# Side-chain swaps in a minibinder against a Clostridium protein

The starting design was a 79-residue minibinder modelled against a C2185-like N-terminal domain-containing protein from Clostridium. Nothing was measured in a laboratory: structures and outcomes alike were computed.

Target sequence: MFKVIIFGTGKSANIVENMLNDKVEILAYSDNNQSKWRQKRNSKTIISPKQLNEYEYDYVIIGSQFNEEIYMQLVSIGVPSSKIFQFYKFADNYNNYYKNNIKYFLSVCENVELISTGISYSWFGFKCDVCEKKAFNFAFGSQDLFYDFFTVKHLFENYSEKMSCVKYALIGISYYSFQYDMSLSSMRGKVILYYDVLRNAHNFKEINRVYNEYDINRRVADKIFKKNADGNYEFKLEVPTLNEYEDNWLIGKKQANIDCNKNYPETVKENIQIVKDYIKFLEDHNVKPIIVVYPATKYYTENFSKRIEDEFHFIINQIEKKYNFQYIDCFRSDLFTDDDFRDVSHLNLRGAEKFTKILNEKIKW

Starting design: MRRISRKAPRDYTPEEIRFIPVLVAVFFYTVPPEEQTSDRLAEYLLKYQPDLDIDIDDDDNVVVPLTRAGARLVVKIFR

Structure prediction before any mutation:
């Protein structure tokens, strides 16, 4: 019997209760709302957080969307981290979209001829079913050049038969990509999803701590919850059209400033080498590399840093001197209108279809 | 597009939006694979958030409209 206290008395607590297996005893509920203290829920007392130490529990389950605040609170009053189950982190980590996409590719895709990697621009902007070649997209939001390459390397090294028909690799890149390392950025929390598959944290120094927390949550879930199967699904937000009611010039300026406010010469050196290694790896597997820069709105492109853009073109020109690849740069293309975008810098579904048809014509097959 | 639940168009709060991915994860964690269908996921979502507007598109994806401007959450079930 596992003895638990559920922190929270709302909708999330209902979900947690319904997931508990028959090896679990709920001792009490806890809540920060003083008006609930001493009330009953399922014949158990709702207690103040200060009363937790009056109970002999195995776990405190945070069953609230205010997970981070409550976690810090519990640690501050002396609850060991190994006894804290973070339900919202468990739920977020269960949907490993990177892992699920690879599982889908391996289980259902046959004779894929073209693979796509890249960051969010490629994720939203490449429409596989419109491509002239049978294609599959391995691009995702926040994905840097390191994980672009190491995903492809992983696939060829471990699933060579599934990769046997691949003849083209579409490498989606942005002008700031040489300056970008996901594992050192504000998006570094996503490294855990890649690490679960690749066991490669790149430059994320906290990976051992973060993976341990992930592992604790997984082991606790296995003990306390009903589990019938692992699901295989993709979950994403779609936005059909740029919001015309927003000040898109201000939004575009702010986004361009965020993306271009980078000066990381060691990251640039590493990413240049990664692109070279990626191209060489593709050549060694008889795969033709195609580097593509996706279009963005005028609101973004007119505010984009000249320094970053010039640096990118200089680097690409230097790589072209010694490496063989096609280069297609559509960043400032005048073929797109606001109706083709979901926001100032990302294509929507209509724009992705249009752009992929343009790629079919520009690529030398 | 099949409509499973139709409500007046509205903008969902951040809290309402945050809860939907949690429900999706729980569904796939707890429901047997033979029952992990688009219709069953829609039914599950409505059990815990009965005011959701839910469609199933021509590719058998579960679609949850979130705003009057047309933002939506899409769940694709891999088979």
């Amino acid at each position: 019997m596992f003895k638990v206290i559920i922190f929270g008395t709302g909708k999330s607590a209902n979900i947690v209760e319904n997931m508990l297996n028959d090896k679990v005893e709920i001792l009490a509920y806890s809540d920060n709302n003083q008006s609930k203290w001493r009330q009953k829920r399922n014949s158990k007392t709702i207690i103040s957080p200060k009363q937790l130490n009056e109970y002999e529990y195995d776990y405190v389950i945070i069953g609230s969307q205010f997970n981070e605040e409550i976690y810090m609170q519990l640690v501050s009053i002396g609850v060991p981290s190994s006894k804290i189950f973070q339900f919202y982190k468990f739920a977020d980590n269960y949907n490993n979209y990177y892992k699920n996409n690879i599982k889908y590719f391996l289980s259902v895709c046959e004779n894929v001829e073209l693979i796509s990697t890249g960051i969010s621009y490629s994720w939203f902007g490449f429409k596989c079913d419109v491509c002239e070649k049978k294609a599959f997209n391995f691009a995702f939001g926040s994905q840097d050049l390191f994980y672009d390459f190491f995903t492809v390397k992983h696939l060829f090294e471990n699933y060579s038969e599934k990769m046997s028909c691949v003849k083209y690799a579409l490498i989606g890149i942005s002008y700031y990509s040489f300056q970008y390392d996901m594992s050192l950025s504000s998006m570094r929390g996503k490294v855990i999803l890649y690490y679960d598959v690749l066991r490669n944290a790149h430059n994320f120094k906290e990976i051992n701590r973060v993976y341990n927390e992930y592992d604790i949550n997984r082991r606790v879930a296995d003990k306390i919850f009903k589990k019938n199967a692992d699901g295989n699904y993709e979950f994403k937000l779609e936005v059909p059209t740029l919001n015309e009611y927003e000040d898109n010039w201000l939004i575009g300026k702010k986004q361009a400033n965020i993306d271009c406010n980078k000066n990381y010469p060691e990251t640039v050196k590493e990413n240049i080498q990664i692109v070279k290694d990626y191209i060489k790896f593709l050549e060694d597997h008889n795969v033709k590399p195609i580097i593509v820069v996706y279009p963005a709105t005028k609101y973004y492109t007119e505010n984009f840093s000249k320094r970053i853009e010039d640096e990118f073109h200089f680097i690409i020109n230097q790589i072209e001197k010694k490496y063989n690849f096609q280069y297609i740069d559509c960043f400032r293309s005048d073929l797109f209108t606001d109706d083709d975008f979901r926001d100032v810098s990302h294509l929507n579904l209509r724009g992705a279809e249009k752009f992929t048809k343009i790629l079919n014509e520009k690529i030398k097959w | 597009m099949r409509r499973i639940s139709r409500k007046a168009p509205r903008d969902y709060t951040p809290e309402e939006i945050r809860f939907i991915p949690v429900l999706v994860a729980v569904f796939f964690y707890t429901v047997p694979p033979e029952e992990q269908t688009s219709d069953r996921l829609a039914e599950y979502l409505l059990k815990y958030q009965p005011d959701l507007d839910i469609d199933i598109d021509d590719d058998d994806n579960v679609v949850v409209p979130l705003t009057r401007a047309g933002a939506r959450l899409v769940v694709k079930i891999f088979r």

The binder's first helix lay across a largely hydrophobic surface that included target Ile15, Met19, Phe87 and Tyr94. Its fourth strand paired, backbone to backbone, with target Glu234, Lys236 and Glu238. Just beyond that strand, binder Phe78 rested against target Tyr104.

## Phe78Arg

In the predictions, Phe78Arg appeared to boost binding. Like phenylalanine, arginine lay against target Tyr104, Tyr233 and Glu234 and made a backbone hydrogen bond with Asn232. It added a hydrogen bond to target Asn101 and a salt bridge with Glu234, suggesting that its long stem preserved the packing while its charged tip found polar partners. The swap was carried forward.

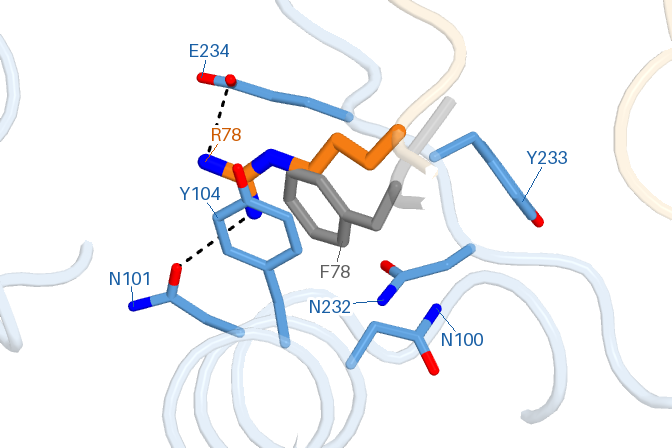
Phe78Arg, with the old side chain gray, the new one orange, and target residues including Asn101, Tyr104 and Glu234 blue. Only one of the repeated predictions is pictured each time, with dashes for its possible hydrogen bonds; the description keeps to bonds found in a majority of the models.

## Asp59Arg

With Asp59Arg in place, the binder was predicted to bind about as well as the best design so far. Neither side chain at this loop position kept contact with the target, which may explain why reversing the charge mattered little. Asp59 stayed.

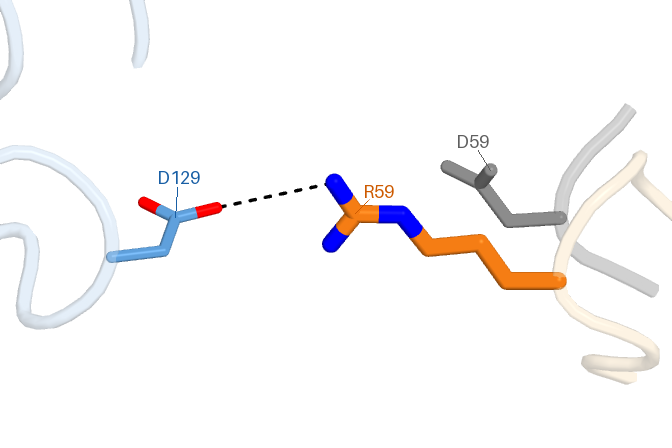
Asp59Arg, shown with target Asp129.

## Val75Asn

Val75Asn, within the pairing strand, strongly disfavored predicted binding. Valine had nestled against target Tyr233 and Phe235, whereas the mutant could not be placed reliably. A polar amide is costly to bury against aromatic rings, and asparagine forms strands less readily, so both packing and backbone may have suffered. Valine was retained.

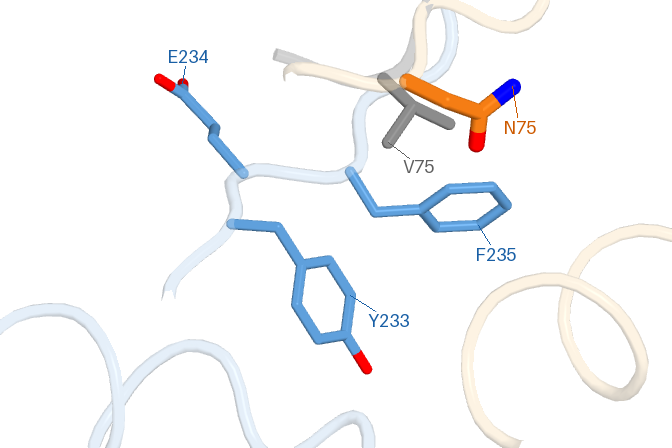
Val75Asn laid onto the earlier design's pose, beside target Tyr233, Glu234 and Phe235.

## Ile4Arg, Arg18Asn and Tyr29Phe

Together, Ile4Arg, Arg18Asn and Tyr29Phe probably impaired binding, as modelled, and were dropped. Position 4, in the binder's first strand, had no lasting target contact either way. In the first helix, Asn18 gave up arginine's salt bridge with target Asp92 and its packing against Tyr88, while Phe29 kept tyrosine's contacts and added target Ala221. A backbone hydrogen bond from binder Pro21 to target Asn95 also disappeared. The lost salt bridge was a plausible cause, but no mutant isolated it.

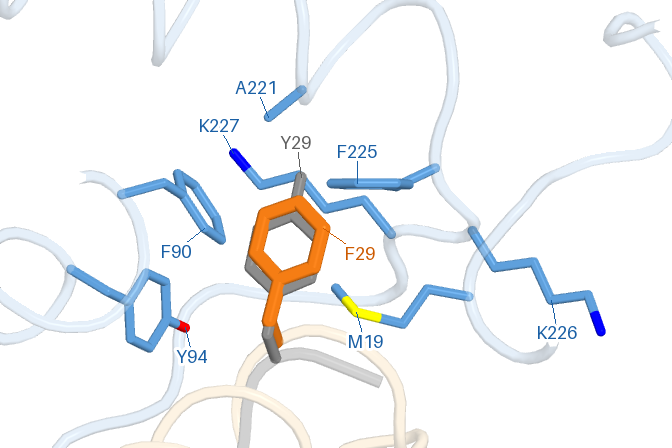
Tyr29Phe among target Met19, Phe90, Tyr94, Ala221, Phe225 and Lys227.

## Tyr29Phe, Gln36Leu and Lys76Pro

Tyr29Phe, Gln36Leu and Lys76Pro appeared to compromise computed binding severely, and none was kept. Phe29 held most of tyrosine's contacts but lost target Met19, and binder loop position 36 remained peripheral. Pro76 touched target Glu234 but lacked lysine's backbone hydrogen bond to it, and the first helix's contacts shifted. Proline has no amide hydrogen to donate, so broken strand pairing was a likely contributor, though the swaps were not separated.

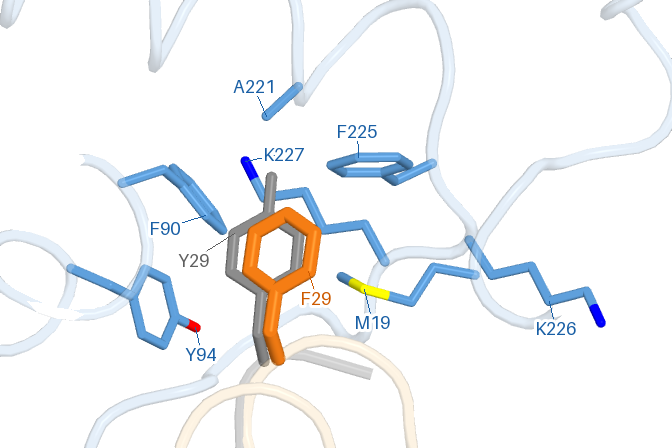
Tyr29Phe, shown with target Met19, Phe90, Tyr94, Phe225 and Lys227.

## Phe19Tyr, Phe28Leu and Arg78Ile

With Phe19Tyr, Phe28Leu and Arg78Ile, the binder was expected to bind less well. In the first helix, Tyr19 added a contact with target Gln65, while Leu28 lost a backbone hydrogen bond to target Tyr94. Ile78 preserved arginine's packing but could not make its polar links to target Asn101 and Glu234. That fitted the earlier benefit of arginine, although the helix swaps may have shared the cost. The mutant was set aside.

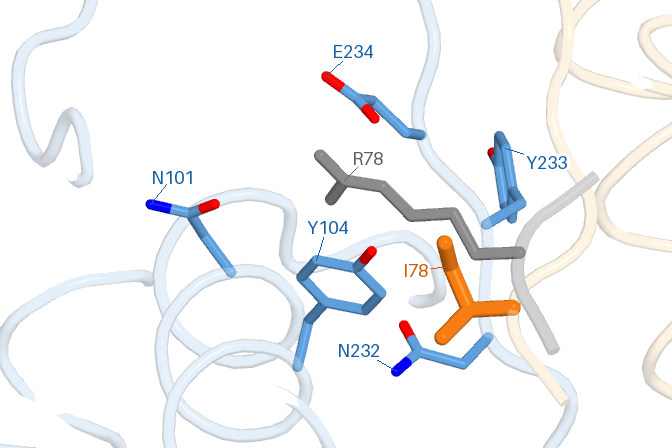
Arg78Ile beside target Asn101, Tyr104 and Glu234.

## Tyr44Arg

Tyr44Arg, in the second helix, heavily disfavored modelled binding and was discarded. Tyrosine had only grazed target Ile15, yet the mutant had no dependable bound arrangement. So slight a contact did not explain the loss; the ring may instead have supported the binder's own fold.

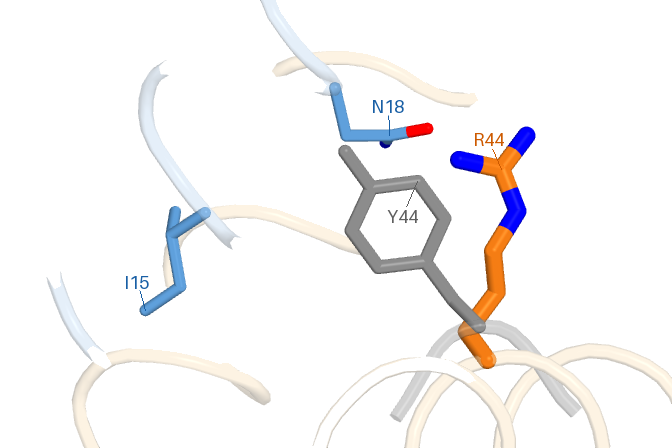
Tyr44Arg, shown with target Ile15 and Asn18.

## Glu15Pro, Gln36Ser and Arg78Phe

Glu15Pro, Gln36Ser and Arg78Phe were predicted to impair binding greatly, leaving the binder's placement uncertain. Binder Glu15 had rested on target Gln65, Gln36 had skimmed target Ala229 and Gly231, and Arg78 had paired with target Glu234. The starting design had docked with Phe78, so that reversal seemed an incomplete explanation, and proline may have disturbed the first helix. None was adopted.

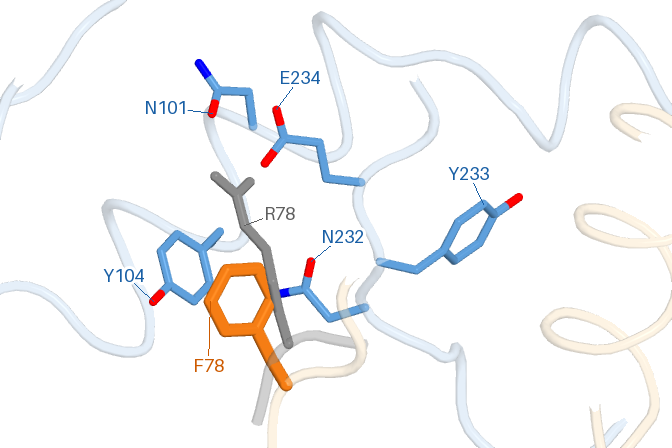
Arg78Phe laid onto the earlier design's pose, near target Asn101, Tyr104 and Glu234.

## Arg72Tyr

Arg72Tyr appeared neutral in the predictions. At this strand position, tyrosine replaced a salt bridge with target Glu238 by packing against the same residue, and the backbone hydrogen bond survived. The charge pair therefore seemed replaceable, but Arg72 stayed.

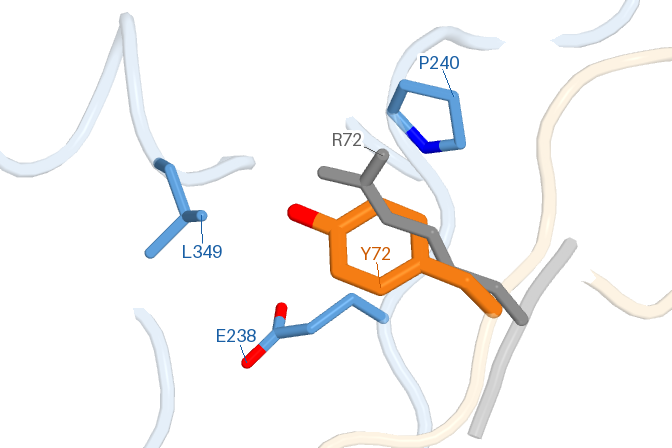
Arg72Tyr, shown with target Glu238, Pro240 and Leu349.

## Glu15His

With Glu15His in place, the modelled binder plausibly bound much as before. Histidine kept glutamate's packing against target Gln65 and added hydrogen bonds to it. These may merely have replaced bonds to water, and the swap was not taken up.

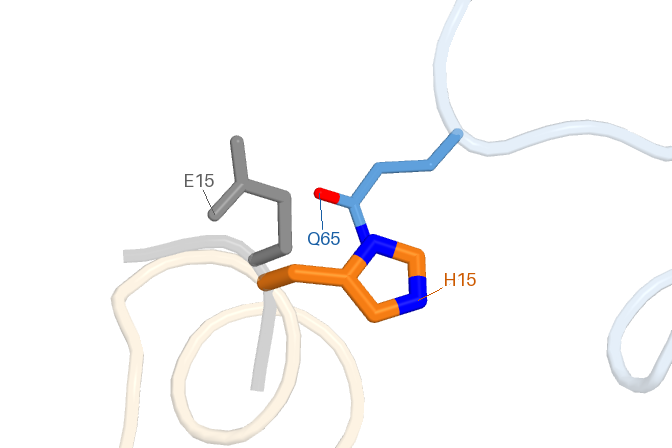
Glu15His beside target Gln65.

## Glu15Leu, Ala71Glu and Leu73Arg

Glu15Leu, Ala71Glu and Leu73Arg sharply disfavored predicted binding, and no trustworthy complex emerged. Binder Glu15 had touched target Gln65, and Ala71 had brushed the end of the target strand. Leu73 had lain against target Phe235 and Leu237, so a charge there was a natural suspect, though Glu71 might also have repelled target Glu238. The causes could not be separated, and all three were dropped.

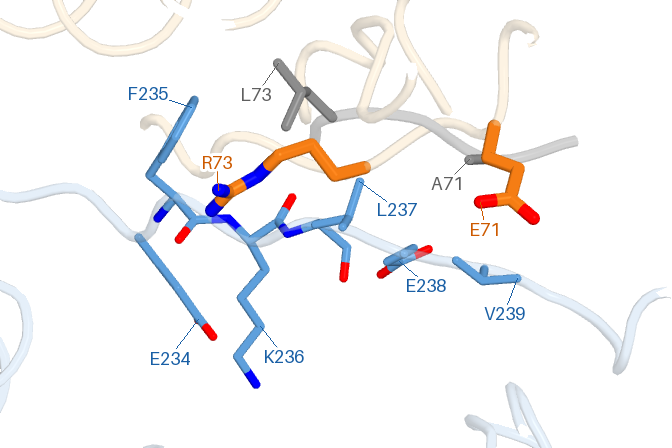
Leu73Arg and Ala71Glu laid onto the earlier design's pose, along target Glu234 to Val239.

## Ala25Pro

Ala25Pro probably made no difference to computed binding and was not kept. Proline maintained alanine's packing against target Ala91 and Tyr94 and added Asn95. Binder Pro21 and Phe28 lost backbone hydrogen bonds to the target, while binder Gln49 gained a hydrogen bond to target Lys11. Proline usually strains a helix, but here the new contacts may have offset the cost.

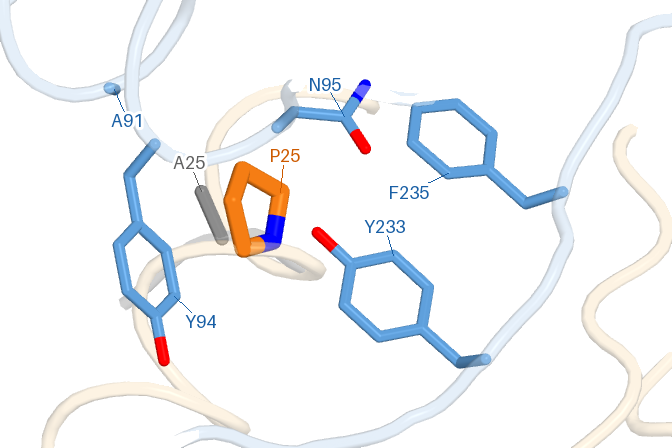
Ala25Pro among target Ala91, Tyr94 and Asn95.

## Val31Phe

As modelled, Val31Phe appeared neutral. Valine in this binder loop scarcely reached target Asn228, and phenylalanine only skimmed it and Ala229. The larger ring apparently found little to bury itself against, and valine remained.

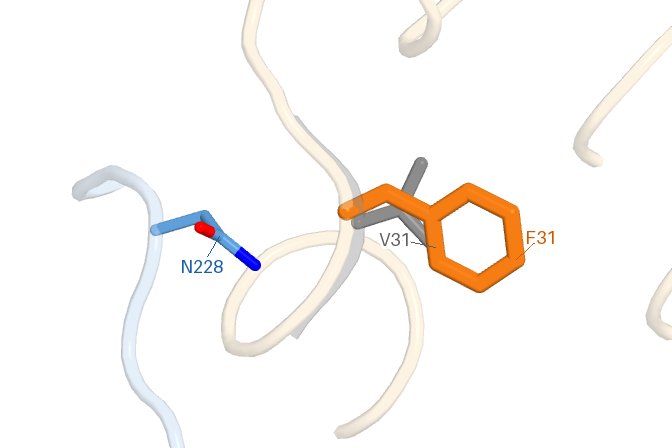
Val31Phe near target Asn228.

## Ala71Asn

Carrying Ala71Asn, the binder was expected to bind about equally well. Alanine, in the loop before the pairing strand, had made glancing contact with target Leu237, Glu238 and Val239. Asparagine settled against Val239, apparently too small a gain to matter, and was not retained.

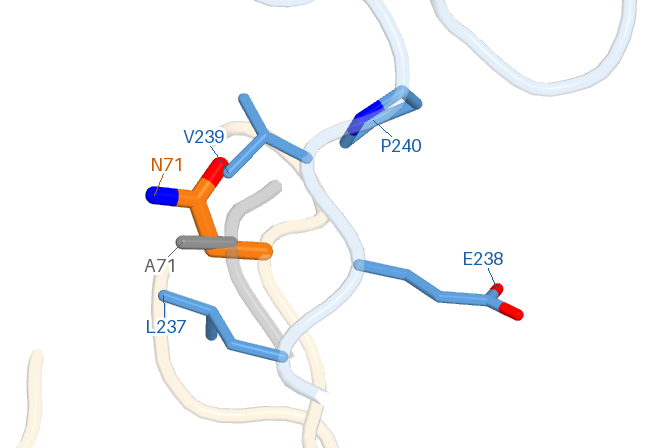
Ala71Asn beside target Leu237, Glu238, Val239 and Pro240.

## Val26Leu

Val26Leu, within the first helix, disfavored predicted binding. Valine had fitted against target Ile15, Met19 and Phe87. Leucine lost the Ile15 contact, and neighboring binder Ala25 lost its packing against target Ala91 and Tyr94. The longer side chain may have nudged the helix out of a close fit, so valine stayed.

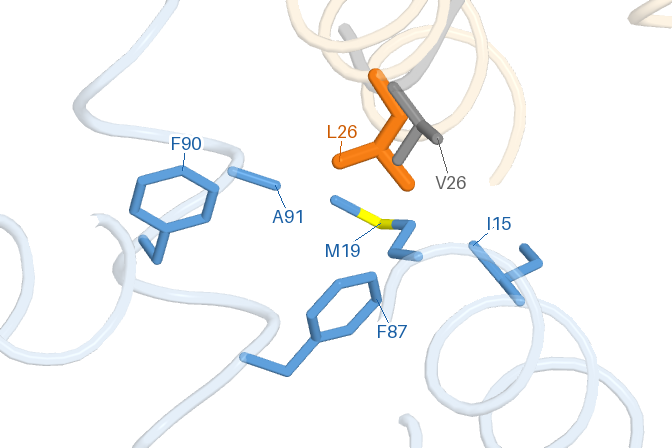
Val26Leu among target Ile15, Met19, Phe87, Phe90 and Ala91.

## Tyr44Phe, Ala71Thr and Lys76Glu

Tyr44Phe, Ala71Thr and Lys76Glu probably improved binding, as computed, and all were carried forward. Phe44 remained aromatic but had no persistent target contact. Thr71 packed against target Leu237 and Val239, which alanine had hardly reached. Glu76 kept the backbone hydrogen bond with target Glu234 and gained a salt bridge with target Lys236, although it brought a like charge near Glu234. Binder Leu73 and Val75 lost contact with target Leu237 and Tyr233, respectively. The new packing and charge pair may have outweighed these costs, but no single swap could be credited.

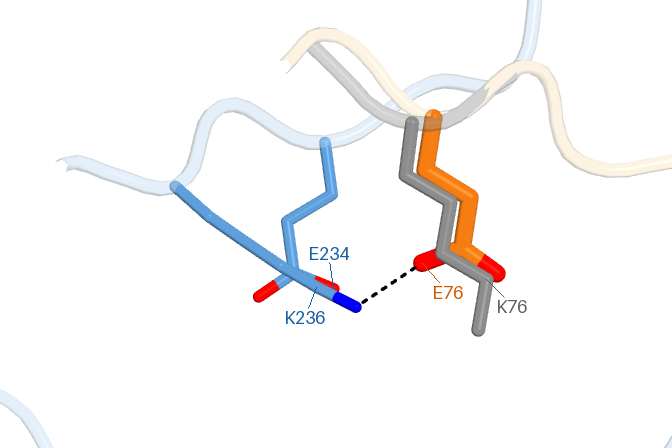
Lys76Glu beside target Glu234 and Lys236.

## The final design: Tyr44Phe, Ala71Thr, Lys76Glu and Phe78Arg

The best design overall carried these four swaps and was predicted to bind far better than the start. In its confidently modelled interface, binder Arg78 kept the salt bridge with target Glu234, though no longer the hydrogen bond to Asn101.

Final design: MRRISRKAPRDYTPEEIRFIPVLVAVFFYTVPPEEQTSDRLAEFLLKYQPDLDIDIDDDDNVVVPLTRAGTRLVVEIRR

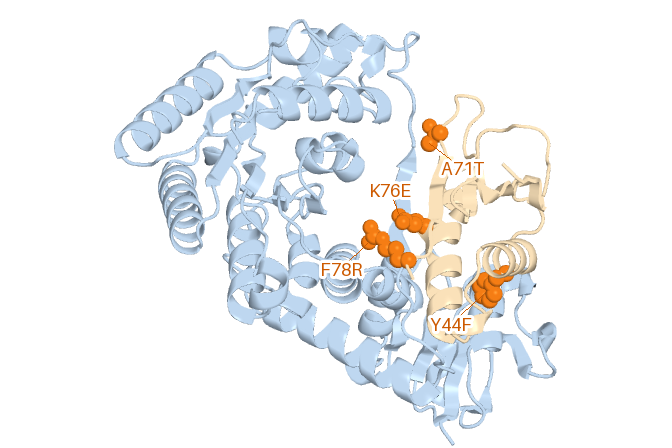
The final complex, with the target pale blue, the binder pale orange and the side chains that differ from the start as orange spheres.

## What this target wants from a binder

The predictions favored a close-fitting hydrophobic helix alongside a paired strand. On the binder's helix, that meant compact side chains at 22, 25 and 26, aromatic rings at 19, 28 and 29, and arginine at 18 facing target Asp92, though most of these were never varied alone. On the strand, it meant intact backbone hydrogen bonds at 72, 74 and 76, with nonpolar side chains at 73 and 75 against target Phe235. Arginine at binder position 78 was the one gain isolated by a single swap, while Phe44, Thr71 and Glu76 were favored as a group.

The predictions argued against asparagine at binder position 75, the longer leucine at 26 and arginine at 44. On evidence from combined swaps only, they also discouraged proline at 76 and a charge at 73. Single swaps at 15, 31, 59, 71 and 72 changed predicted binding little, even where they added contacts.